Student: The target is Rho-related GTP-binding protein RhoE isoform X2, from Obtectomera.

Target sequence: MWSAKKCSDNNASTPSAEEEIKVVLVGDTQCGKTSLVQRFVSDTFIEAYTPTGFEKYGCTCAVADYRVNFSVWDTSGTAAYDTVRPLAYQDARVFMLCFNIAEPETLHNAAAKWYREVRTHGGSAPVLLCGCKADLRHEKETLTMLSKLRTHPVTSEEALSVARQLGAMTYVETSARASTKGVKDAFEVAALAALGKLNKQQMKQQHSKRILK

Starting minibinder: MKFSKKTIKTIIKVLGFEDEKELEKFLDEMAEKLKSSNREDGIWEFLKALDKLFRAIEKHHHHHHGHDEEEEELEEAFQEFEDLRLEIVREAQ

Structure prediction before any mutation:
């Protein structure tokens, strides 16, 4: 039995249909996916010092006209689990391919490893590209460190380009540290993708407000 | 990348394998058995037990000697994994 928590919009008069949606998060170890899940299900920010293994969580939210019962699977990115991790992909309705905006190599791995693993084992379920730790994109320490490596934080334009090249449904940005709303929005987009309810505007115009600065 | 080469070597030895290829083959065979079952909770139990075992071995390497609680944790994780392995094999017969 996993933990079940209601999201902030539990209103008995609102949902017209109930949906069960399994969301699977994949991505490099410590890219931010565990903190993303913790913010979504518990509205808490936890810095993951210890690498996350396999965890699953339950959460109920109102999404558009639906009451969505999320089953959220957080997976381990360690290579030792490559042969067994795909077991977590069974009956997934949507995948969130997570990368760290402050670590461009994790975006490369999202395209080169995680997308391929998901397509090989996850069937035709929609895939969202998810940028984590968006609060670091403009942080001075982050910019300084990446400059020494002759690179920069992933821009939203770069991530959107990768999402298009992969055929991902869309790109969402999150900061588990800074924004509960941004995290909730990302899972709402995931639910809509799973339900086949994303419109073309949502698929092409996903931007974090932080990018405008 | 998260587990050291020392930890991987210990996992191989504890599970009775000779090299990493045998470990990979074992894990692939267990995954195939689990896919053929109709039990989502069996998949969850296997992934958790495997991860618990690997982490217990990793902890043991960081806290050498005199840590009875960590040795007990390792023994429990190994026994839980072995019991589950046998159950999976029996159910797939």
């Amino acid at each position: 039995m996993w933990s079940a928590k209601k999201c902030s919009d539990n209103n008995a008069s609102t949902p017209s249909a109930e949906e069960e949606i399994k969301v699977v998060l994949v991505g490099d170890t410590q890219c931010g996916k565990t903190s993303l899940v913790q913010r979504f299900v518990s509205d808490t920010f936890i810095e993951a010092y210890t690498p996350t293994g396999f965890e699953k969580y339950g959460c109920t939210c109102a999404v558009a006209d639906y009451r969505v019962n999320f089953s959220v699977w957080d997976t381990s990115g360690t290579a030792a689990y490559d042969t067994v991790r795909p077991l977590a992909y069974q009956d997934a309705r949507v995948f969130m391919l997570c990368f760290n905006i402050a670590e461009p190599e994790t975006l490369h791995n999202a395209a080169a490893k995680w997308y391929r693993e998901v397509r090989t084992h996850g069937g035709s379920a929609p895939v969202l590209l998810c940028g984590c730790k968006a609060d670091l994109r403009h942080e001075k320490e982050t910019l300084t460190m990446l400059s020494k490596l002759r690179t920069h934080p992933v821009t939203s334009e770069e991530a959107l380009s990768v999402a298009r090249q992969l055929g991902a449904m869309t790109y969402v940005e999150t900061s588990a540290r800074a924004s509960t709303k941004g995290v909730k929005d990302a899972f709402e987009v995931a639910a809509l993708a799973a339900l086949g309810k994303l419109n073309k505007q949502q698929m092409k115009q996903q931007h974090s407000k932080r990018i405008l600065k | 990348m998260k587990f050291s080469k020392k930890t991987i070597k210990t996992i191989i030895k504890v599970l009775g394998f000779e090299d990493e290829k045998e470990l990979e083959k074992f894990l692939d065979e267990m995954a195939e058995k689990l896919k053929s079952s109709n039990r989502e909770d069996g998949i969850w139990e296997f992934l958790k037990a495997l991860d618990k075992l690997f982490r217990a071995i990793e902890k043991h390497h960081h806290h050498h000697h005199g840590h009875d609680e960590e040795e007990e944790e390792l023994e429990e994780a190994f026994q839980e994994f072995e019991d589950l392995r046998l159950e999976i094999v029996r159910e797939a017969q």

Tutor: Every structure we discuss, and every rise, fall or lack of change in binding, is a computational estimate rather than a measurement.

Student: What happens to binding when the binder carries D28V and F54Y?

Tutor: It likely goes down, so the starting design remains our reference. D28, in the binder's second helix, only grazes target T83, and valine finds no lasting contact. At position 54, in the third helix, tyrosine rests against target Y81 just as phenylalanine does. Its added hydroxyl may be unwelcome there, but these contacts don't reveal which mutation is responsible.

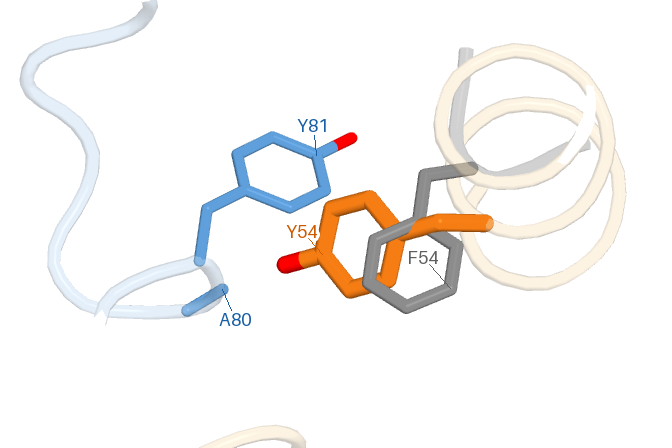
Binder mutation F54Y beside target A80 and Y81, with the old side chain gray, the new one orange and target residues blue. The close-ups each come from a single predicted structure, whose polar contacts are dashed; the discussion ignores those that don't recur across predictions.

Student: Is the effect of A31Y with E40L positive, negative or null?

Tutor: Strongly negative, by prediction, and the variant has no reliable bound arrangement. In the reference, binder A31 in the second helix sits against target L87, and E40 in the third lies on target W73. Tyrosine may be too bulky for the alanine's place, while leucine removes a charge; their effects can't be separated.

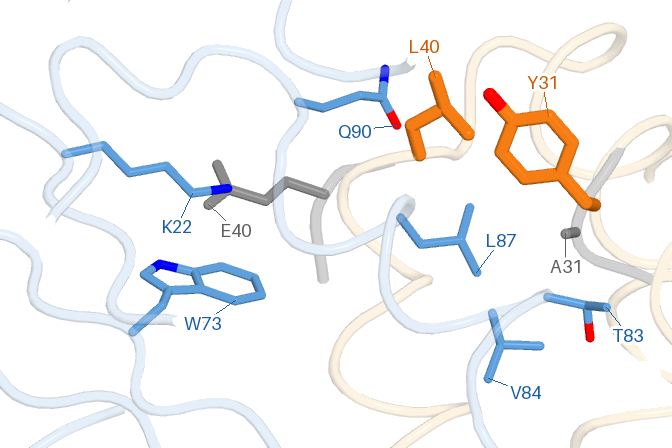
A31Y and E40L, laid onto the earlier design's pose, near target K22, W73, L87 and Q90.

Student: How is L47F expected to compare with the reference?

Tutor: Binding is likely much impaired. Binder L47, in the third helix, nestles among target F54, V84 and L87, a hydrophobic patch. With phenylalanine, the binder can't be placed with confidence. Both side chains are nonpolar, so I infer that the larger, rigid ring has the wrong shape for this spot.

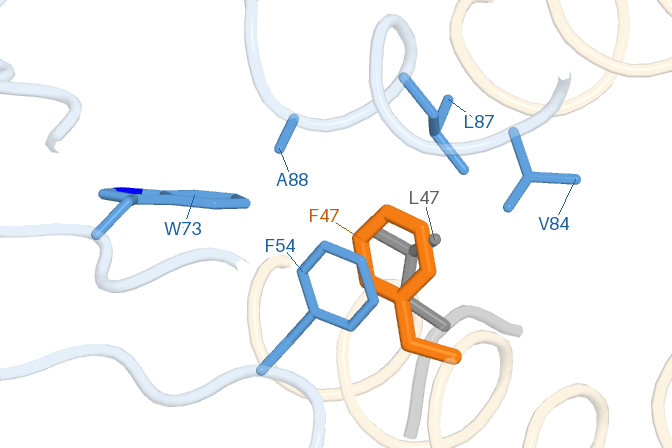
L47F among target F54, W73, V84, L87 and A88.

Student: Suppose the binder gets F54T. Is binding predicted to drop?

Tutor: Yes, steeply, and the docking becomes uncertain. The binder's phenylalanine lies against the ring of target Y81. Threonine is short, partly polar and less comfortable in a helix, so it could weaken both that contact and the helix supporting it.

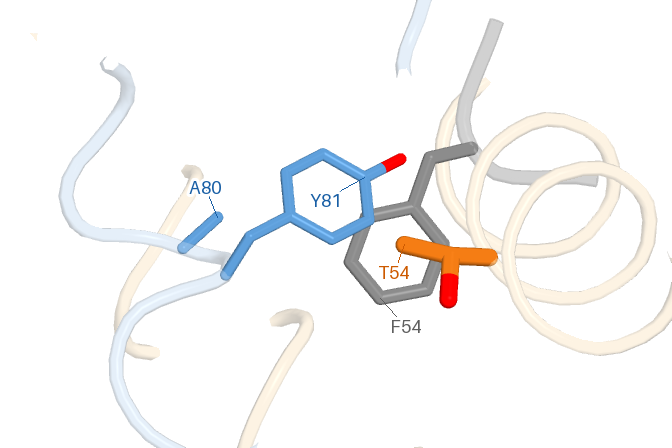
F54T next to target A80 and Y81.

Student: Do L47Y and R55L together reduce affinity?

Tutor: Yes, predicted affinity falls sharply, with no dependable model of the complex. Tyrosine puts another ring where binder L47 meets the hydrophobic patch. Farther along the same helix, leucine can't make the hydrogen bond that R55 gives to the backbone of target P51. The result fits a dislike of rings at 47, though either mutation could contribute.

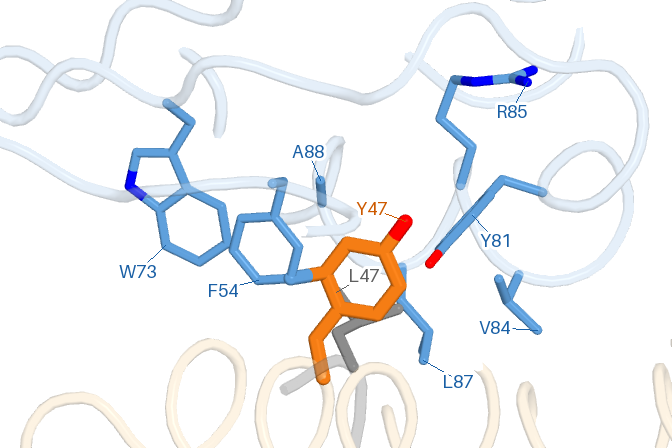
L47Y surrounded by target F54, Y81, V84, L87 and A88.

Student: Would you keep or drop a variant with L27F and F46N?

Tutor: Drop it; predicted binding suffers badly, and its position on the target is unresolved. Binder L27 and F46 both touch target V84, from the second and third helices respectively. One mutation adds bulk and the other replaces a nonpolar ring with a polar amide, so either might spoil the cover over that valine.

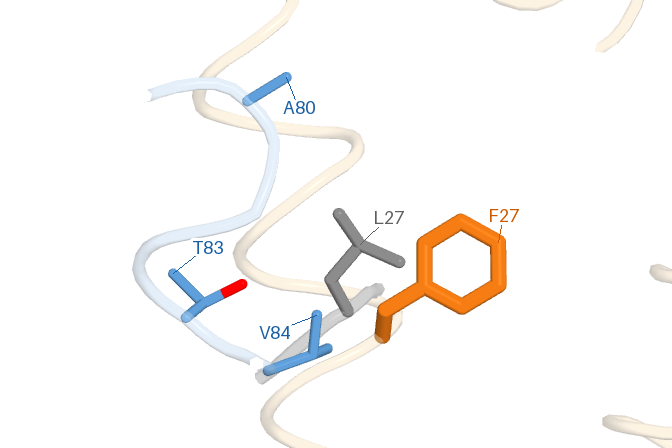
L27F, laid onto the earlier design's pose, near target A80, T83 and V84.

Student: What do A31W and R55K do to binding?

Tutor: It likely goes far down, again without a trustworthy bound structure. Tryptophan is much larger than the binder alanine facing target L87. Lysine retains the charge of binder R55 but may not reach the backbone of target P51. I suspect crowding at 31, although neither mutation appears alone.

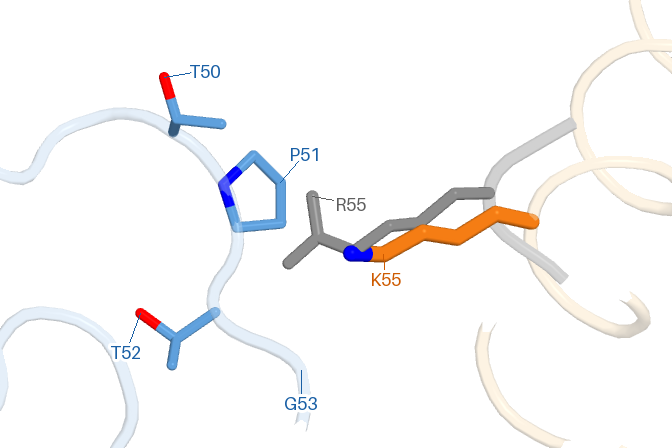
R55K near target T50, P51, T52 and G53.

Student: Is W44F positive, negative or null for affinity?

Tutor: Positive, in the prediction, and this variant becomes the reference. Binder W44, in the third helix, lies across target F54, E55, K56 and W73, all in or beside strands. Phenylalanine retains E55, K56 and W73 with a smaller ring.

Elsewhere, binder E20 gains a hydrogen bond to target T83, which binder L23 and L27 now also touch. Binder A31, L47 and L50 lose contact with target L87, V84 and Y81, respectively. The smaller ring may let the helices settle differently.

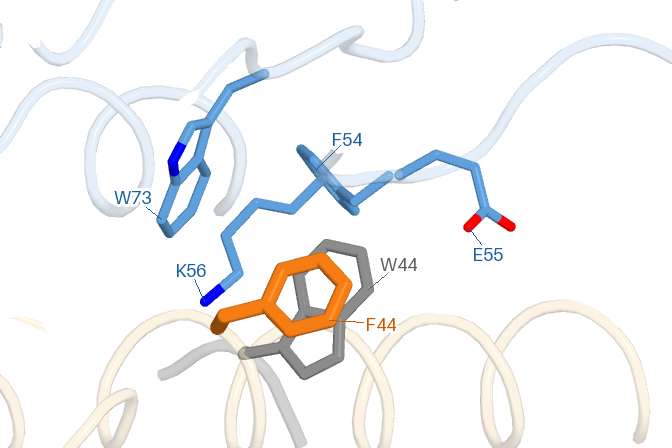
W44F against target F54, E55, K56 and W73.

Student: What is the expected outcome of F44Q with F54I?

Tutor: Likely much impaired relative to the new reference. Glutamine at binder position 44 still reaches target K56 and W73 but loses E55. Isoleucine at 54 holds target Y81 but loses V84, which the phenylalanine touches in this reference. Binder K48 also loses its hydrogen bond to the backbone of target F54. Giving up both rings probably thins the nonpolar contact.

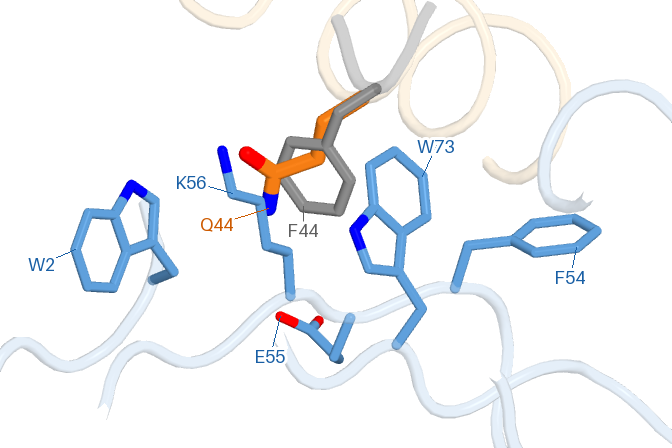
F44Q near target F54, E55, K56 and W73.

Student: If we introduce K48F and F54I, is binding predicted to drop?

Tutor: Yes, it is. Binder K48, in the third helix, forms a salt bridge with target E55 as well as that backbone hydrogen bond. Phenylalanine can make neither and finds no stable partner. Isoleucine at 54 keeps target Y81 and V84 this time, while binder F3 loses target T78 and Y81, and binder I43 loses target L87. Losing the lysine is a plausible cause, but it isn't isolated.

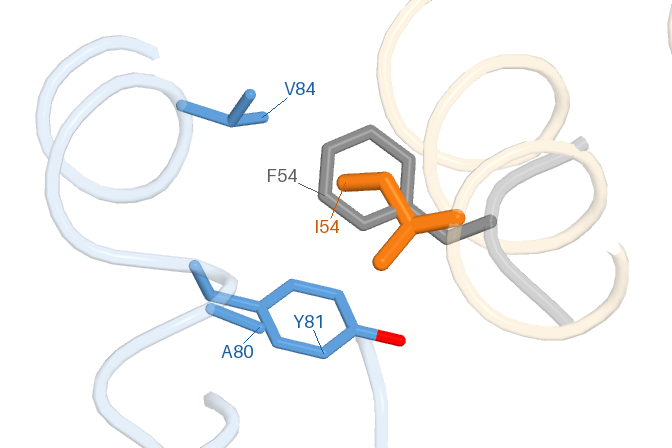
F54I beside target A80, Y81 and V84.

Student: Does pairing L27Q with D41Q reduce affinity?

Tutor: Yes, modelled affinity decreases greatly. Binder L27 now spans T83, V84 and L87 on a target helix, and glutamine stays in contact with none of them. In the binder's third helix, D41 has a salt bridge to target K56, which becomes a hydrogen bond with glutamine. Binder E40 gains hydrogen bonds to target S71 and W73, but these apparently don't compensate.

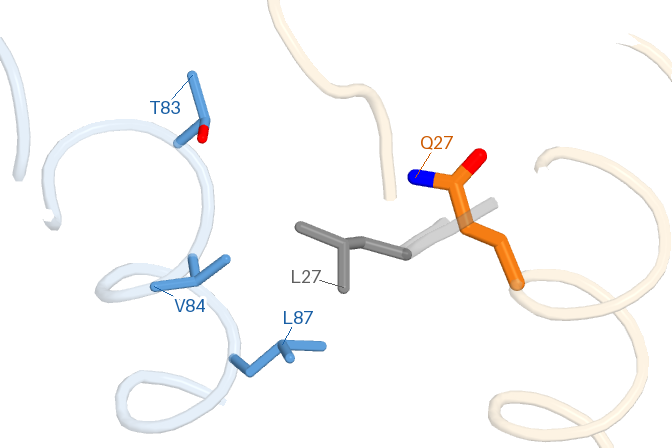
L27Q facing target T83, V84 and L87.

Student: Would you keep D51N or drop it?

Tutor: Drop it; binding is expected to suffer. Binder D51, in the third helix, touches target Y81 and hydrogen-bonds to it. Asparagine does both and also meets target G53, though binder K48 loses its bond to the backbone of target F54. The negative charge may help position that lysine, but the contacts at 51 itself don't explain the decline.

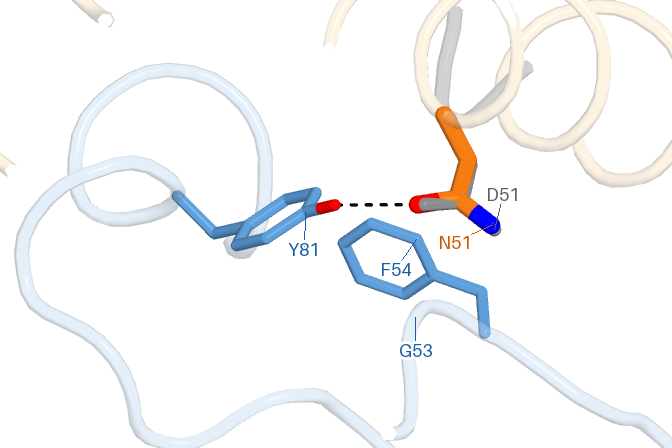
D51N among target G53, F54 and Y81.

Student: What happens to binding with M1G and K2E?

Tutor: It likely goes up a lot, making this the reference. In the binder's N-terminal loop, M1 touches target P51 and K2 has no regular partner. After mutation, G1 hydrogen-bonds through its backbone to target T78, while E2 rests on target T78 and A79 and hydrogen-bonds to the A79 backbone.

Binder A31, L34 and K35 also gain contact with target L87, as E20, L23 and L27 let go of target T83. Flexible glycine and a hydrogen-bond acceptor may together fasten the terminus to this target loop; the credit belongs to the pair.

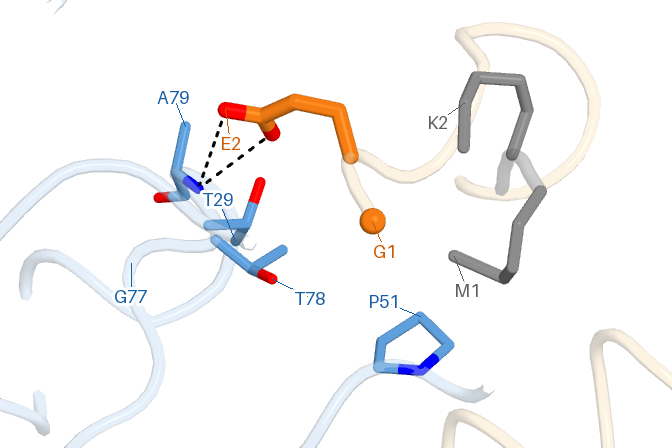
M1G and K2E near target P51, G77, T78 and A79, with the old binder laid onto the new pose.

Student: Is the effect of G42L and H60W positive, negative or null?

Tutor: It's predicted to be positive, so both carry forward into the reference. Neither position, both in the binder's third helix, contacts the target consistently before or after. Binder K35 even loses target L87, and binder F44 loses target F54, so contacts don't account for the gain. Replacing glycine with leucine could steady the helix, but that is conjecture.

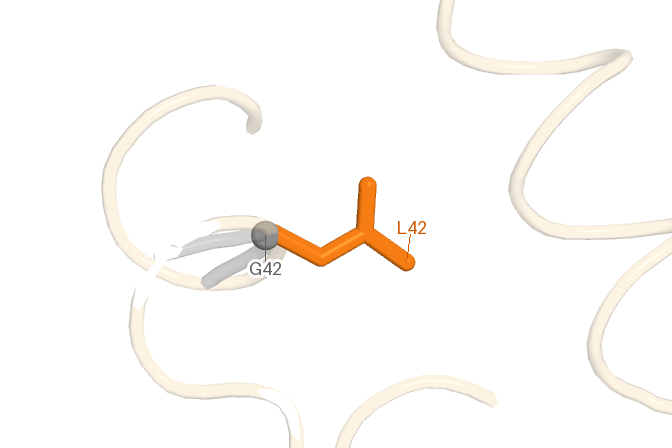
G42L on the binder, with no target residue close enough to be drawn.

Student: How should L47V compare with that reference?

Tutor: Binding is likely impaired. Binder L47 here reaches target F54, V84 and A88, whereas the shorter valine reaches only F54. Binder L50 picks up target V84, apparently without making up the difference. Since rings also fare poorly at 47, the site seems to favor leucine's particular size and shape.

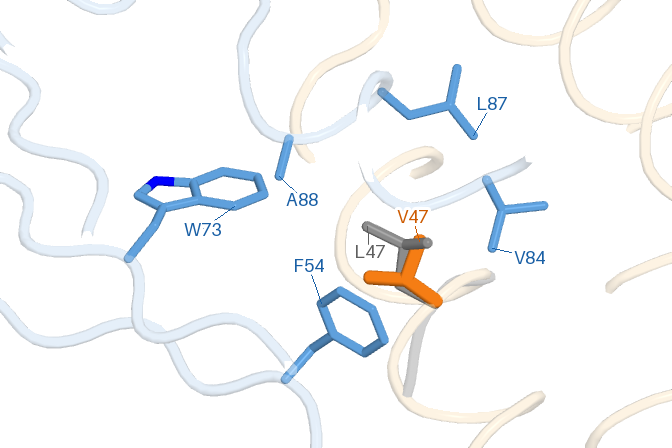
L47V among target F54, W73, V84, L87 and A88.

Student: Assume A31R and F46L are introduced. Is binding predicted to fall?

Tutor: Yes, it's predicted to weaken. Arginine at binder position 31 touches target Q90 instead of L87, and leucine at 46 keeps target L87 but loses V84. Some contacts with target T83 return, while binder G1 loses its bond to target T78 and binder E40 its salt bridge with target K22. The binder may be shifting to accommodate either mutation.

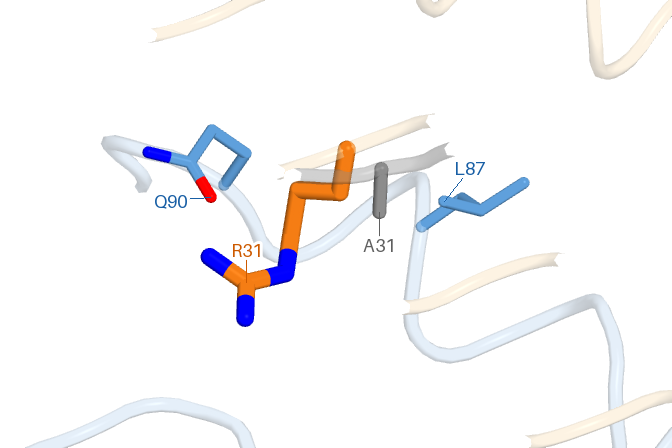
A31R near target L87 and Q90, with the old binder laid onto the new pose.

Student: Do E40A and F44I reduce the binder's affinity?

Tutor: No, computed affinity seems steady, and the reference stays. Alanine at binder position 40 gives up the salt bridge to target K22 but still touches W73. Isoleucine at 44 keeps target E55, K56 and W73 and adds F54, which binder K48 also touches. Neither the bridge nor a ring at 44 looks essential, although a loss and a gain could be cancelling.

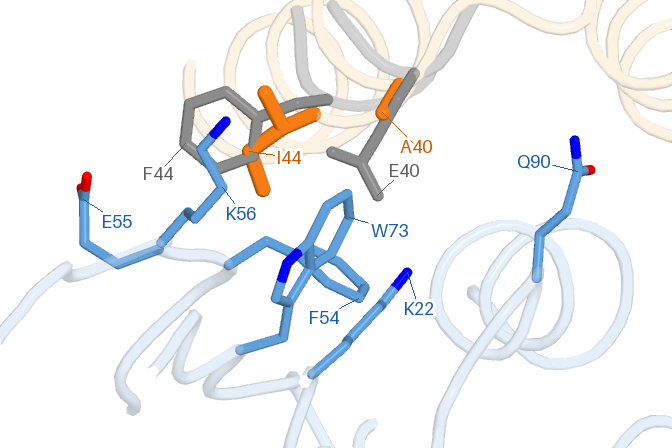
F44I and E40A near target K22, F54, E55, K56 and W73.

Student: Keep or drop F3L with F54A?

Tutor: Drop it; modelled binding suffers. Binder F3, in the N-terminal loop, covers target T78, A80 and Y81, and leucine loses A80. Alanine at binder position 54 scarcely reaches Y81. Both mutations remove a ring beside that tyrosine, which probably leaves it less well enclosed.

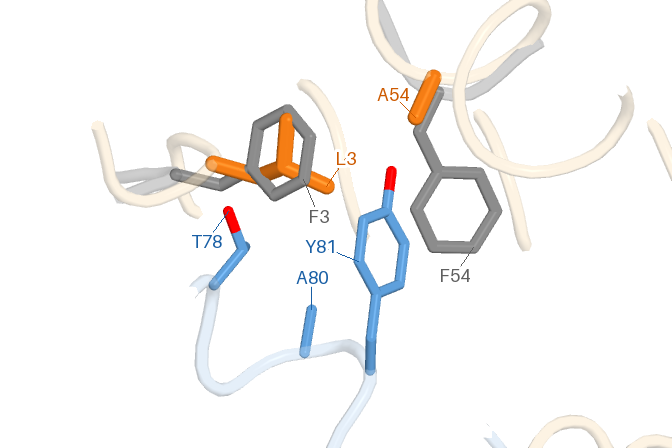
F3L and F54A around target T78, A80 and Y81.

Student: Which design comes out best overall?

Tutor: The one carrying M1G, K2E, G42L, W44F and H60W. It is predicted to bind far better than the start, with a confidently modelled interface.

Final sequence: GEFSKKTIKTIIKVLGFEDEKELEKFLDEMAEKLKSSNREDLIFEFLKALDKLFRAIEKWHHHHHGHDEEEEELEEAFQEFEDLRLEIVREAQ

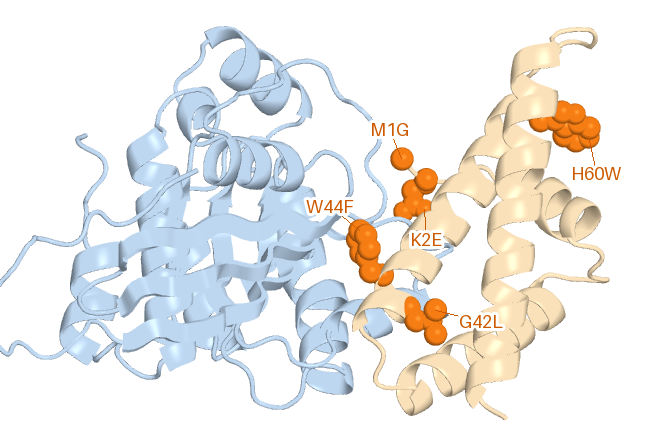
The final complex, with the target pale blue, the binder pale orange and side chains that differ from the start as orange spheres.

Student: So what does this target want from a binder?

Tutor: The predictions favor closely fitted nonpolar side chains over target F54, V84, L87 and A88. That means leucine at binder position 47, where both rings and valine do worse. Binder L27, F46 and a small A31 look worth keeping too, though that evidence comes from paired mutations. Against target K56 and W73, phenylalanine at binder position 44 is favored over tryptophan, and isoleucine is tolerated alongside E40A.

Around target Y81, the predictions favor binder F3 and F54, with D51 supplying a hydrogen bond. They also favor binder G1 and E2 together against target T78 and A79, and binder K48 opposite target E55. Away from the interface, binder L42 and W60 help as a pair.

They argue against large side chains at binder position 31, polar replacements at 27, 44, 46 or 54, and removing the charge at 48 or 51.